# Editing a minibinder against a Marinobacterium stanieri acetyltransferase

The target is a GNAT family acetyltransferase from Marinobacterium stanieri.

Target sequence: MVRSLLTEGEVHLRGYQPEDAPALWRLFFDTVRRVNRRDYSAAQVEAWASEDIDPLDWQALLDHNRPFIVEQSGRILGYADVQPDGLIDHFFCHWQAQGKGVGTRLMVHIELQAQRLDLNALHAHVSLTAEPFFKRFGFEVVKREVVQVRGQSLPRCLMRKDLSSK

Starting binder: MDSIFRFLLRRFRRNQDNFIRAARKAIDEDPGLSDDEKREVLDLLESDPHDDDEAREILRELAALLDPDVLDRVFRYLSSEFFPNPV

The two are predicted to dock like this:
Amino acid sequence: MVRSLLTEGEVHLRGYQPEDAPALWRLFFDTVRRVNRRDYSAAQVEAWASEDIDPLDWQALLDHNRPFIVEQSGRILGYADVQPDGLIDHFFCHWQAQGKGVGTRLMVHIELQAQRLDLNALHAHVSLTAEPFFKRFGFEVVKREVVQVRGQSLPRCLMRKDLSSK
Amino acid sequence: MDSIFRFLLRRFRRNQDNFIRAARKAIDEDPGLSDDEKREVLDLLESDPHDDDEAREILRELAALLDPDVLDRVFRYLSSEFFPNPV
């Protein structure tokens, strides 16, 4: 049973530091295996969030992406990034904090960063599970695709949000 | 930056063909590279390193030939295979 973690203490956004990598790994791993299991098989989520991923490879991804983190009382509730070309490479909320506004907080910050970067569009390769959430924030499906990951075929879609207002 | 180079080295050593595929895609997208420069990059990557020191030297030469944004695209193509996007 998931409890709301947003009833106490102020929610803060902060930048990633390398020492966050193990905690973000745990959040990513547990979320894929528990939440994405809604729309993906056990074999698919095991290939996606594989136990064999090298922690140094994980840290290199985070060091490159430089995500921002939502936390409350020292507990990490989610993280996401936005790249200079408008790509959102990662967007994950703690599995125990689903449906508690963490995703909204992350997306609002992404759009603020997009304004600061003068981006014309955002895009992401979105899981079947996250597709409804991204649609609610104005993303549209551009292309449905299948990615091959460690012997498994993972359906996903390329979604895009145009930021050029009329 | 050290962690990004070490990532690229691990990918090059573990699956050189896949690394070359990612690099080819990244250089083909770069309007600033001449055909001769693209050939030089691919010739370098098609070397057969015998150990980690040789592979490291190949990647250092690659980094000297390519703009940082091209290297970032190689990193992104390689890393996206391990980390499919979002919840």
């Amino acid at each position: 049973m998931v409890r709301s973690l947003l009833t106490e203490g102020e929610v803060h956004l902060r930048g990633y530091q390398p020492e966050d990598a193990p905690a973000l790994w745990r959040l990513f791993f547990d979320t894929v295996r528990r939440v994405n299991r809604r729309d993906y098989s056990a074999a698919q989520v095991e290939a996606w969030a594989s136990e064999d991923i090298d922690p140094l490879d994980w840290q290199a991804l985070l060091d490159h992406n430089r995500p921002f983190i939502v936390e409350q009382s020292g507990r990490i509730l989610g993280y996401a990034d936005v790249q200079p070309d408008g790509l959102i490479d990662h967007f994950f909320c703690h599995w125990q904090a689903q449906g508690k506004g963490v995703g909204t907080r992350l997306m609002v910050h992404i759009e603020l960063q997009a304004q600061r970067l003068d981006l014309n569009a955002l895009h992401a390769h979105v899981s079947l599970t996250a597709e409804p959430f991204f649609k609610r924030f104005g993303f549209e499906v551009v292309k449905r695709e299948v990615v091959q990951v460690r012997g498994q075929s993972l359906p996903r879609c390329l979604m895009r949000k145009d930021l050029s207002s009329k | 930056m050290d962690s990004i180079f070490r990532f690229l080295l691990r990918r090059f050593r573990r699956n050189q063909d896949n690394f070359i595929r990612a690099a080819r895609k990244a250089i083909d997208e770069d309007p600033g590279l001449s055909d001769d420069e693209k050939r030089e990059v691919l010739d370098l990557l098609e070397s057969d390193p015998h150990d980690d020191d040789e592979a490291r030297e190949i990647l250092r030469e690659l980094a000297a030939l390519l703009d940082p944004d091209v290297l970032d695209r190689v990193f992104r193509y390689l890393s996206s295979e391990f980390f499919p996007n979002p919840v």

Every structure and outcome described here comes from a model's prediction, and none from an experiment.

## 1. F75N and F82Y

With F75N and F82Y, the binder is predicted to bind far worse than the starting design, which remains the current lead. F75, in binder helix 5, lies against target A60, L61 and H64, while the backbone of F82 hydrogen bonds to target R150. The variant cannot be placed reliably, so its contacts are unknown. A small polar amide is probably a poor substitute for a ring on that largely nonpolar patch, though F82Y may contribute.

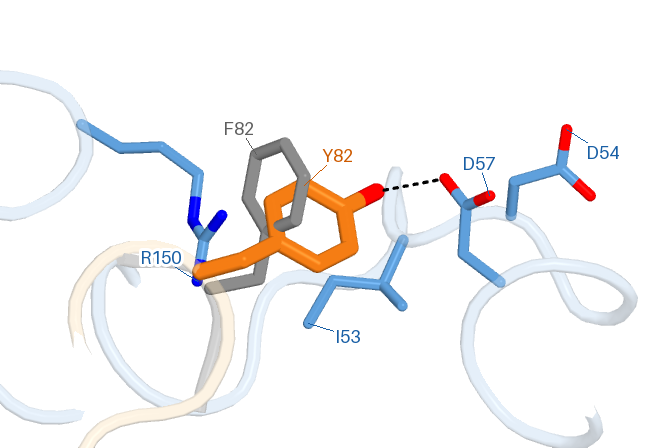
Close-up of F82Y with target I53, D54, D57 and R150, showing the old side chain in gray, the new one in orange and target residues in blue. Throughout, dashed lines are the polar contacts of just the one model drawn; the text counts only contacts that most of the models share.

## 2. R10L and P84L

R10L plus P84L gives a variant predicted to bind far worse. In the current lead, R10 in binder helix 1 forms a salt bridge with target D57 and touches L56. P84, in the binder's C-terminal loop, rests against target V149 and hydrogen bonds to W48 through its backbone. No dependable complex emerges after the edits. Losing either the charge or proline's backbone restraint could be responsible.

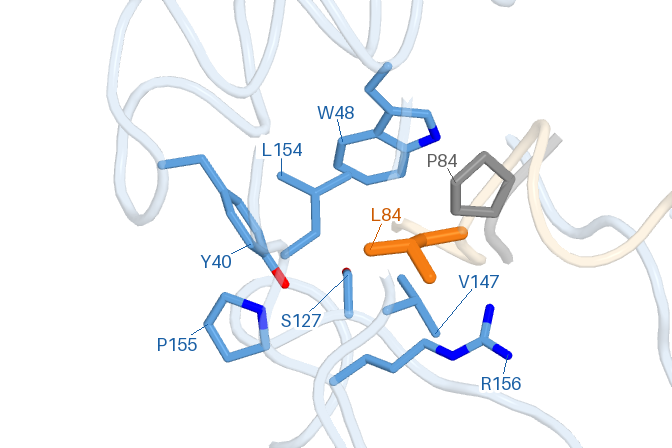
Close-up of P84L with target W48, V147, L154 and R156.

## 3. D72P, P84L and V87E

The combination of D72P, P84L and V87E is predicted to bind far worse, again without a trustworthy binding mode. Binder D72 only grazes target H64, and V87 lightly brushes a region that includes target F91, F92 and F134. Each edit has a plausible cost: proline can disrupt helix 5, P84L loosens the loop, and glutamate brings a charge near aromatic rings.

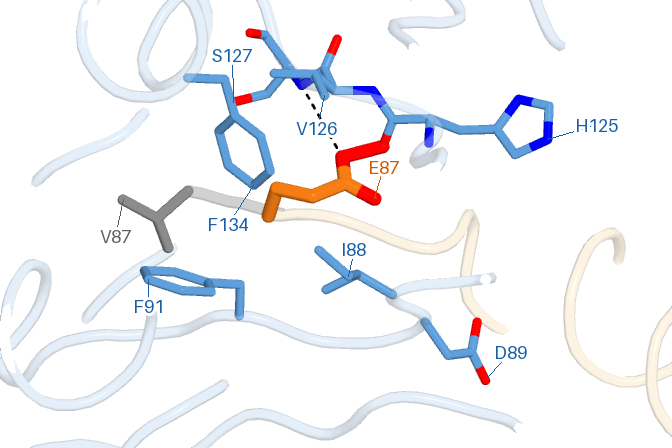
Close-up of V87E with target F91, H125, V126 and F134.

## 4. S3T and R10K

S3T with R10K is predicted to bind better and becomes the current lead. T3, in helix 1, keeps serine's hydrogen bond to target D63 and its contact with A60, and also reaches Q59, presumably thanks to the extra methyl. K10 gives up arginine's contact with target L56 but forms salt bridges with both D54 and D57. Both edits suit this acidic surface, and their shares of the gain cannot be separated.

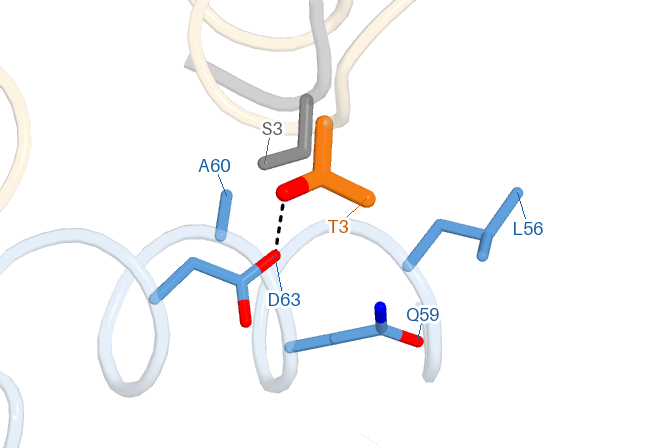
Close-up of S3T with target L56, Q59, A60 and D63.

## 5. P86L and V87I

Making P86L and V87I together yields a binder predicted to bind better, and both edits carry forward. L86 retains proline's contacts with target W48 and S127, trading V126 for L154 and R156. In the preceding lead, V87 already sits among target H90, F91, V126 and F134. I87 exchanges V126 for F92 and keeps backbone hydrogen bonds to H125 and S127. The larger aliphatic groups probably fill this hydrophobic region more fully, enough to offset the loss of binder R11's salt bridge to target D57.

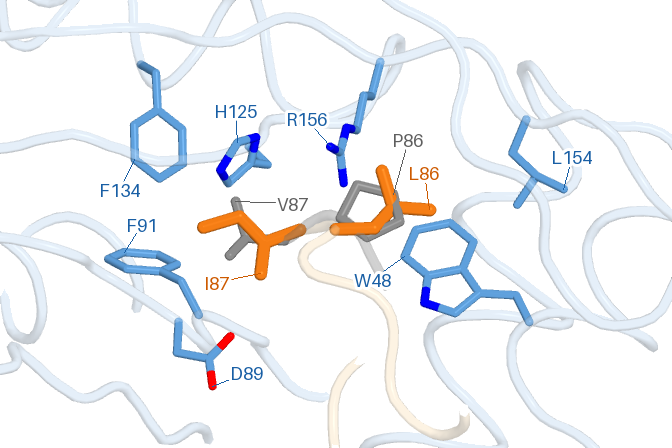
Close-up of V87I and P86L with target W48, F91, H125, F134, L154 and R156.

## 6. F7Y and P84M

The variant carrying F7Y and P84M is predicted to bind far worse. Y7 lies against target D57 just as phenylalanine does. M84 keeps proline's contact with target V149 and adds W48, V147 and L154, while binder L86 loses touch with L154. The added contacts do not explain the drop. Since the P84L variants also fare badly, proline may be needed to shape the loop, although it is never replaced alone.

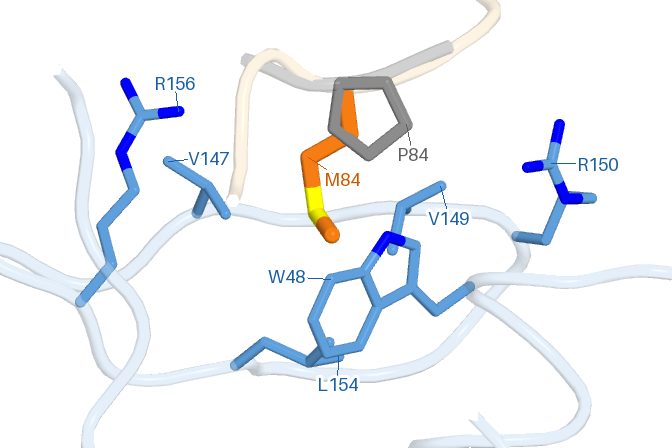
Close-up of P84M with target W48, V147, V149 and L154.

## 7. R6E and F75T

After R6E and F75T, the design is predicted to bind far worse. R6, in helix 1, forms salt bridges with target D54 and D57 and touches L56. E6 makes no lasting contact and places a negative charge near those aspartates, although binder R11 regains D57. T75 reaches only target H64, leaving A60 and L61 behind. Charge repulsion and the lost nonpolar contact are both likely costs.

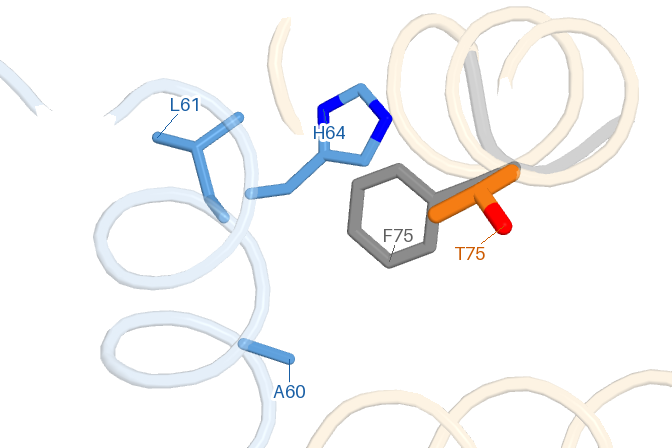
Close-up of F75T with target A60, L61 and H64.

## 8. R6N and R76G

R6N and R76G together are predicted to bind worse. Neither new residue holds on to the target. N6 loses the salt bridges to target D54 and D57, with binder R11 again picking up D57, and G76 loses the one to target D85. The binder thus offers less positive charge to an acidic surface, and glycine may also destabilize helix 5.

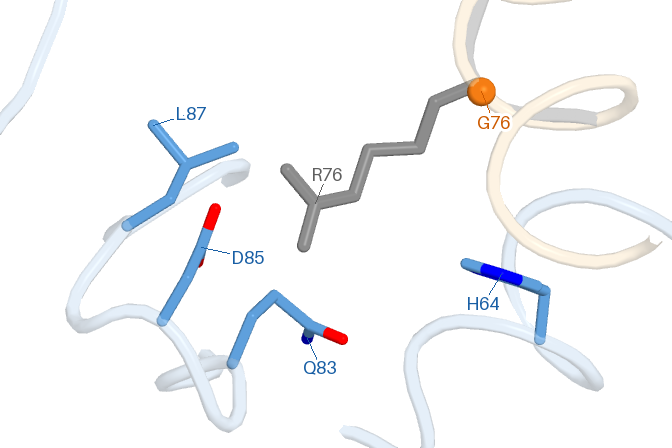
Close-up of R76G with target H64, Q83, D85 and L87.

## 9. I4Y and L86T

Pairing I4Y with L86T produces a variant predicted to bind worse. I4, in helix 1, touches target D63 and H64, whereas Y4 keeps only H64. T86 has the same neighbors as leucine and adds a hydrogen bond to target R156, but binder N85 loses its backbone bond to that residue. Threonine may bury less nonpolar surface beside target W48 and L154, though I4Y could equally be the cause.

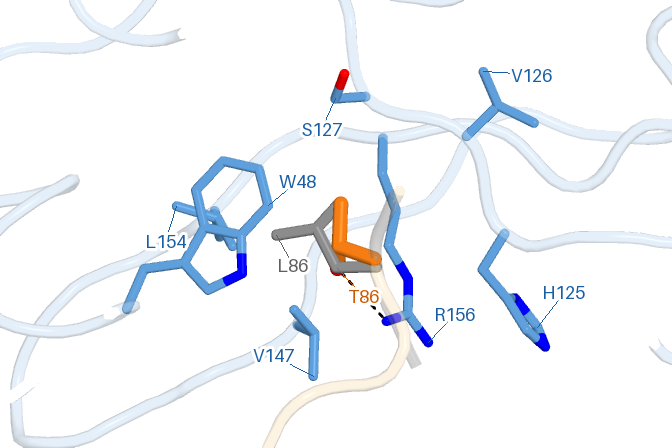
Close-up of L86T with target W48, S127, L154 and R156.

## 10. T3S, R6K and L86I

With T3S, R6K and L86I, the design is predicted to bind about as well as the current lead, which stays in place. S3 lets go of target Q59 but keeps A60 and D63. K6 drops out of the interface as binder R11 takes up target D57, and binder R76 switches from target D85 to D89. I86 preserves leucine's contacts and adds target Y40. Unless gains are masking losses, R6's salt bridges are replaceable and position 86 accepts either aliphatic residue.

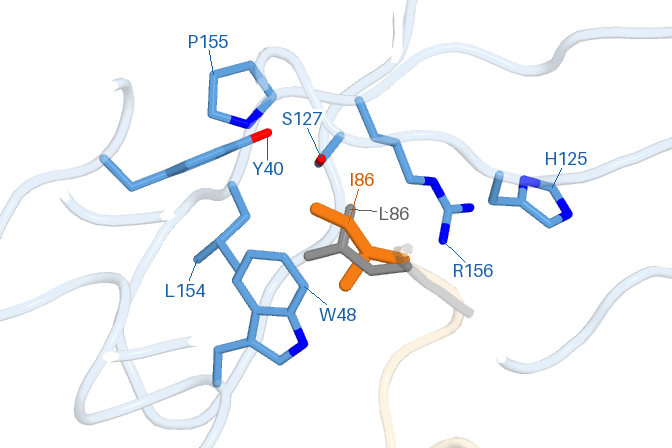
Close-up of L86I with target Y40, W48, S127, L154 and R156.

## 11. R6K and L86E

R6K combined with L86E is predicted to bind far worse. K6 again makes no persistent contact, and binder R11 pairs with target D57. E86 leaves target S127, L154 and R156 for F28, H90 and F92, and hydrogen bonds to W48 and the backbone of D89. Because R6K is tolerated in variant 10, glutamate is the likelier cause. The loop appears to shift, putting a carboxylate among aromatic rings where shedding its water is costly.

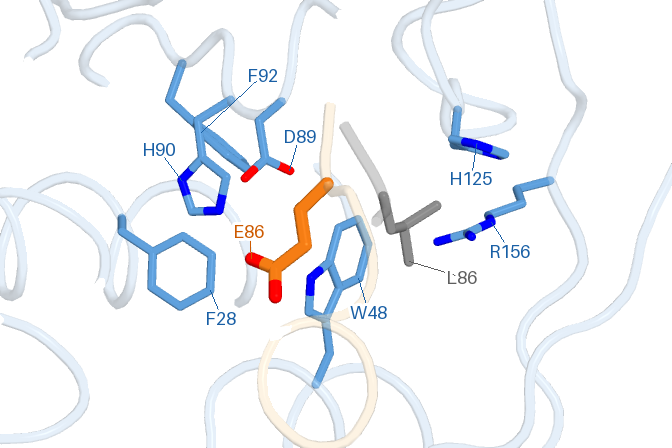
Close-up of L86E with target F28, W48, D89, H90 and F92.

## 12. F75V and I87L

The F75V and I87L variant is predicted to bind far worse. Like threonine, V75 touches target H64 but not A60 or L61. L87 keeps isoleucine's contacts and adds target I88 and V126, so there is no obvious loss at that end. This points toward position 75, where being nonpolar may not be enough without the reach of a large side chain.

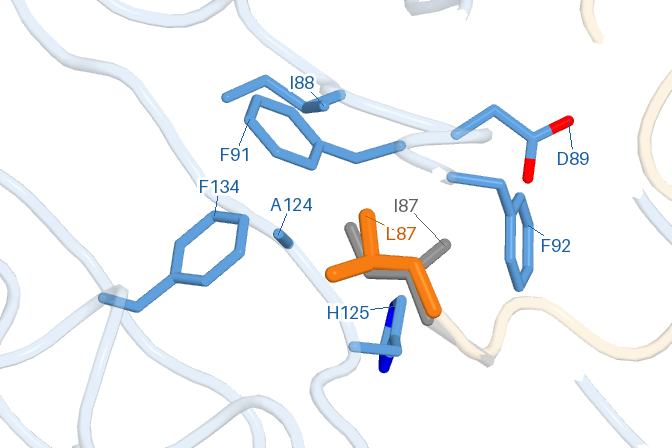
Close-up of I87L with target I88, F91, F92, H125 and F134.

## 13. R6H and I87W

Introducing R6H and I87W leaves the binder predicted to bind far worse. H6 merely skims target L56, and binder R11 returns to D57. W87 still meets target F91 and F92, but swaps H90 and F134 for T31 and A130 and loses the backbone bonds to H125 and S127. Binder N85 also loses its bond to target R156, and L86 its contact with S127. The indole seems too bulky to let the loop sit as before.

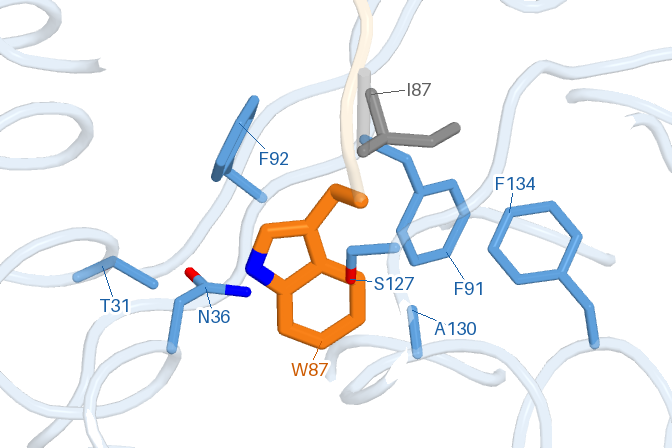
Close-up of I87W with target T31, F91, F92, S127, A130 and F134.

## 14. F7G and N85E

F7G with N85E is predicted to bind far worse, and the complex is too uncertain to read contacts from. In the current lead, F7 lies against target D57. N85 hydrogen bonds to target D89, touches H125 and bonds to R156 through its backbone. Glutamate could be repelled by D89, while glycine removes a ring and may weaken helix 1.

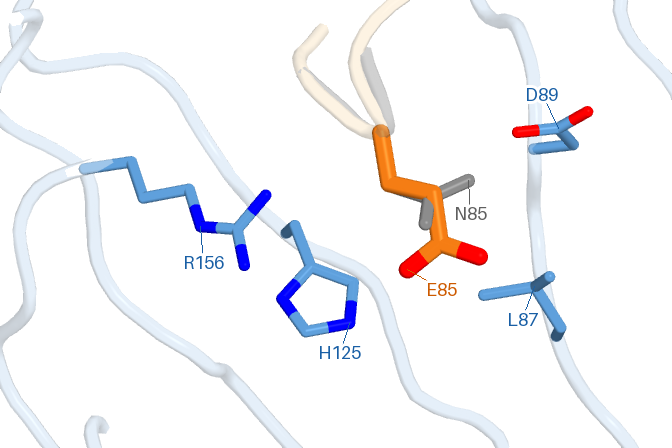
Close-up of N85E with target L87, D89, H125 and R156.

## 15. T3Y and K10H

A binder with T3Y and K10H is predicted to bind worse. Y3 keeps target Q59 and A60 and adds L56, but loses the hydrogen bond to D63 that both serine and threonine make. H10, shorter than lysine and mostly uncharged, forms no salt bridge to target D54 or D57. Binder R11 recovers D57, apparently without making up for these polar losses.

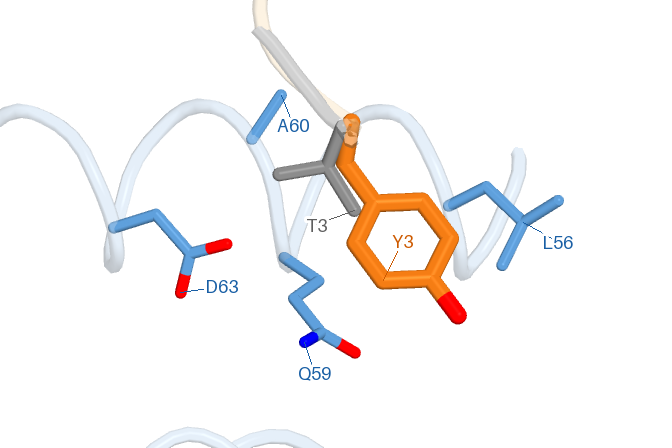
Close-up of T3Y with target L56, Q59, A60 and D63.

## 16. D69I, D72S and N85R

D69I, D72S and N85R give a variant predicted to bind better, and it takes over as the current lead. Position 69, in helix 5, has no stable target contact before or after. S72 turns aspartate's glancing contact with target H64 into a hydrogen bond. R85 gives up the hydrogen bond to target D89, keeps H125 and the backbone bond to R156, and extends to target L87. All three edits make the binder more positive, which may suit this acidic site, but none can be credited alone.

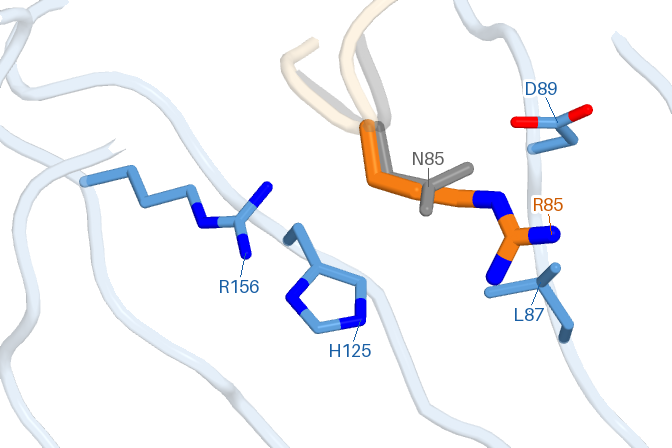
Close-up of N85R with target L87, D89, H125 and R156.

## 17. K10R and I87Q

With K10R and I87Q, the design is predicted to bind worse, so neither edit is kept. R10 forms the same salt bridges to target D54 and D57 as lysine. Q87 preserves the backbone bonds and aromatic neighbors and adds a hydrogen bond to the backbone of target I88. However, it loses A124 and V126, both of which I87 touches in the current lead. A polar amide in this hydrophobic pocket is the more likely cost.

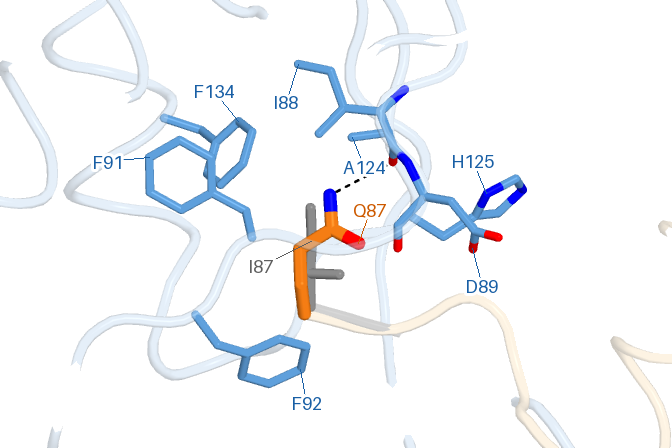
Close-up of I87Q with target I88, F91, F92, A124, H125 and F134.

## What this target wants from a binder

The best design overall is variant 16, which carries S3T, R10K, D69I, D72S, N85R, P86L and V87I. It has a confidently modelled interface and is predicted to bind far better than the starting design.

Final binder: MDTIFRFLLKRFRRNQDNFIRAARKAIDEDPGLSDDEKREVLDLLESDPHDDDEAREILRELAALLDPIVLSRVFRYLSSEFFPRLI

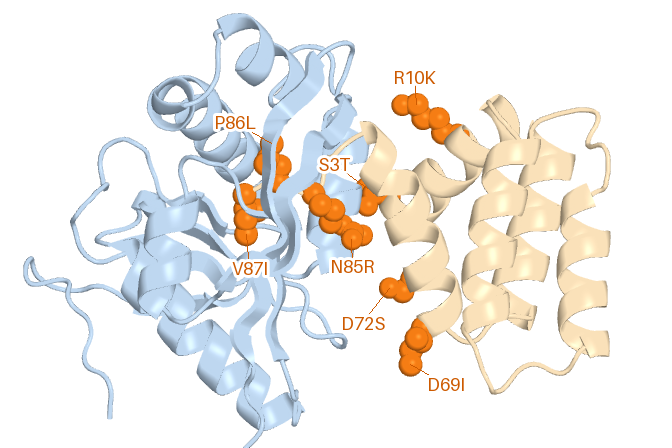
The whole final complex, with the target in pale blue, the binder in pale orange and side chains that differ from the start as orange spheres.

In the binder's C-terminal loop, the predictions favor proline at 84 and medium-sized aliphatic residues at 86 and 87. Leucine or isoleucine suits 86, beside target W48 and L154. Isoleucine at 87 sits among target F91, F92, V126 and F134, with its backbone bonded to H125 and S127. Arginine fits at 85. Binder F83, never edited, covers target I53, W58 and L61.

Along the binder's helices, the predictions favor phenylalanine at 75, over target A60, L61 and H64, and small hydroxyl residues at 3 and 72, for target D63 and H64. Positive side chains at 10 and 76 complement target D54, D57 and D85. R6 helps cover the same acidic stretch as K10 but appears replaceable.

Since edits always come in combination, the cautions rest on patterns across variants. The predictions disfavor shrinking F75, replacing P84, putting polar or acidic residues at 86 or 87, putting tryptophan at 87, and placing negative charge near the target's aspartates.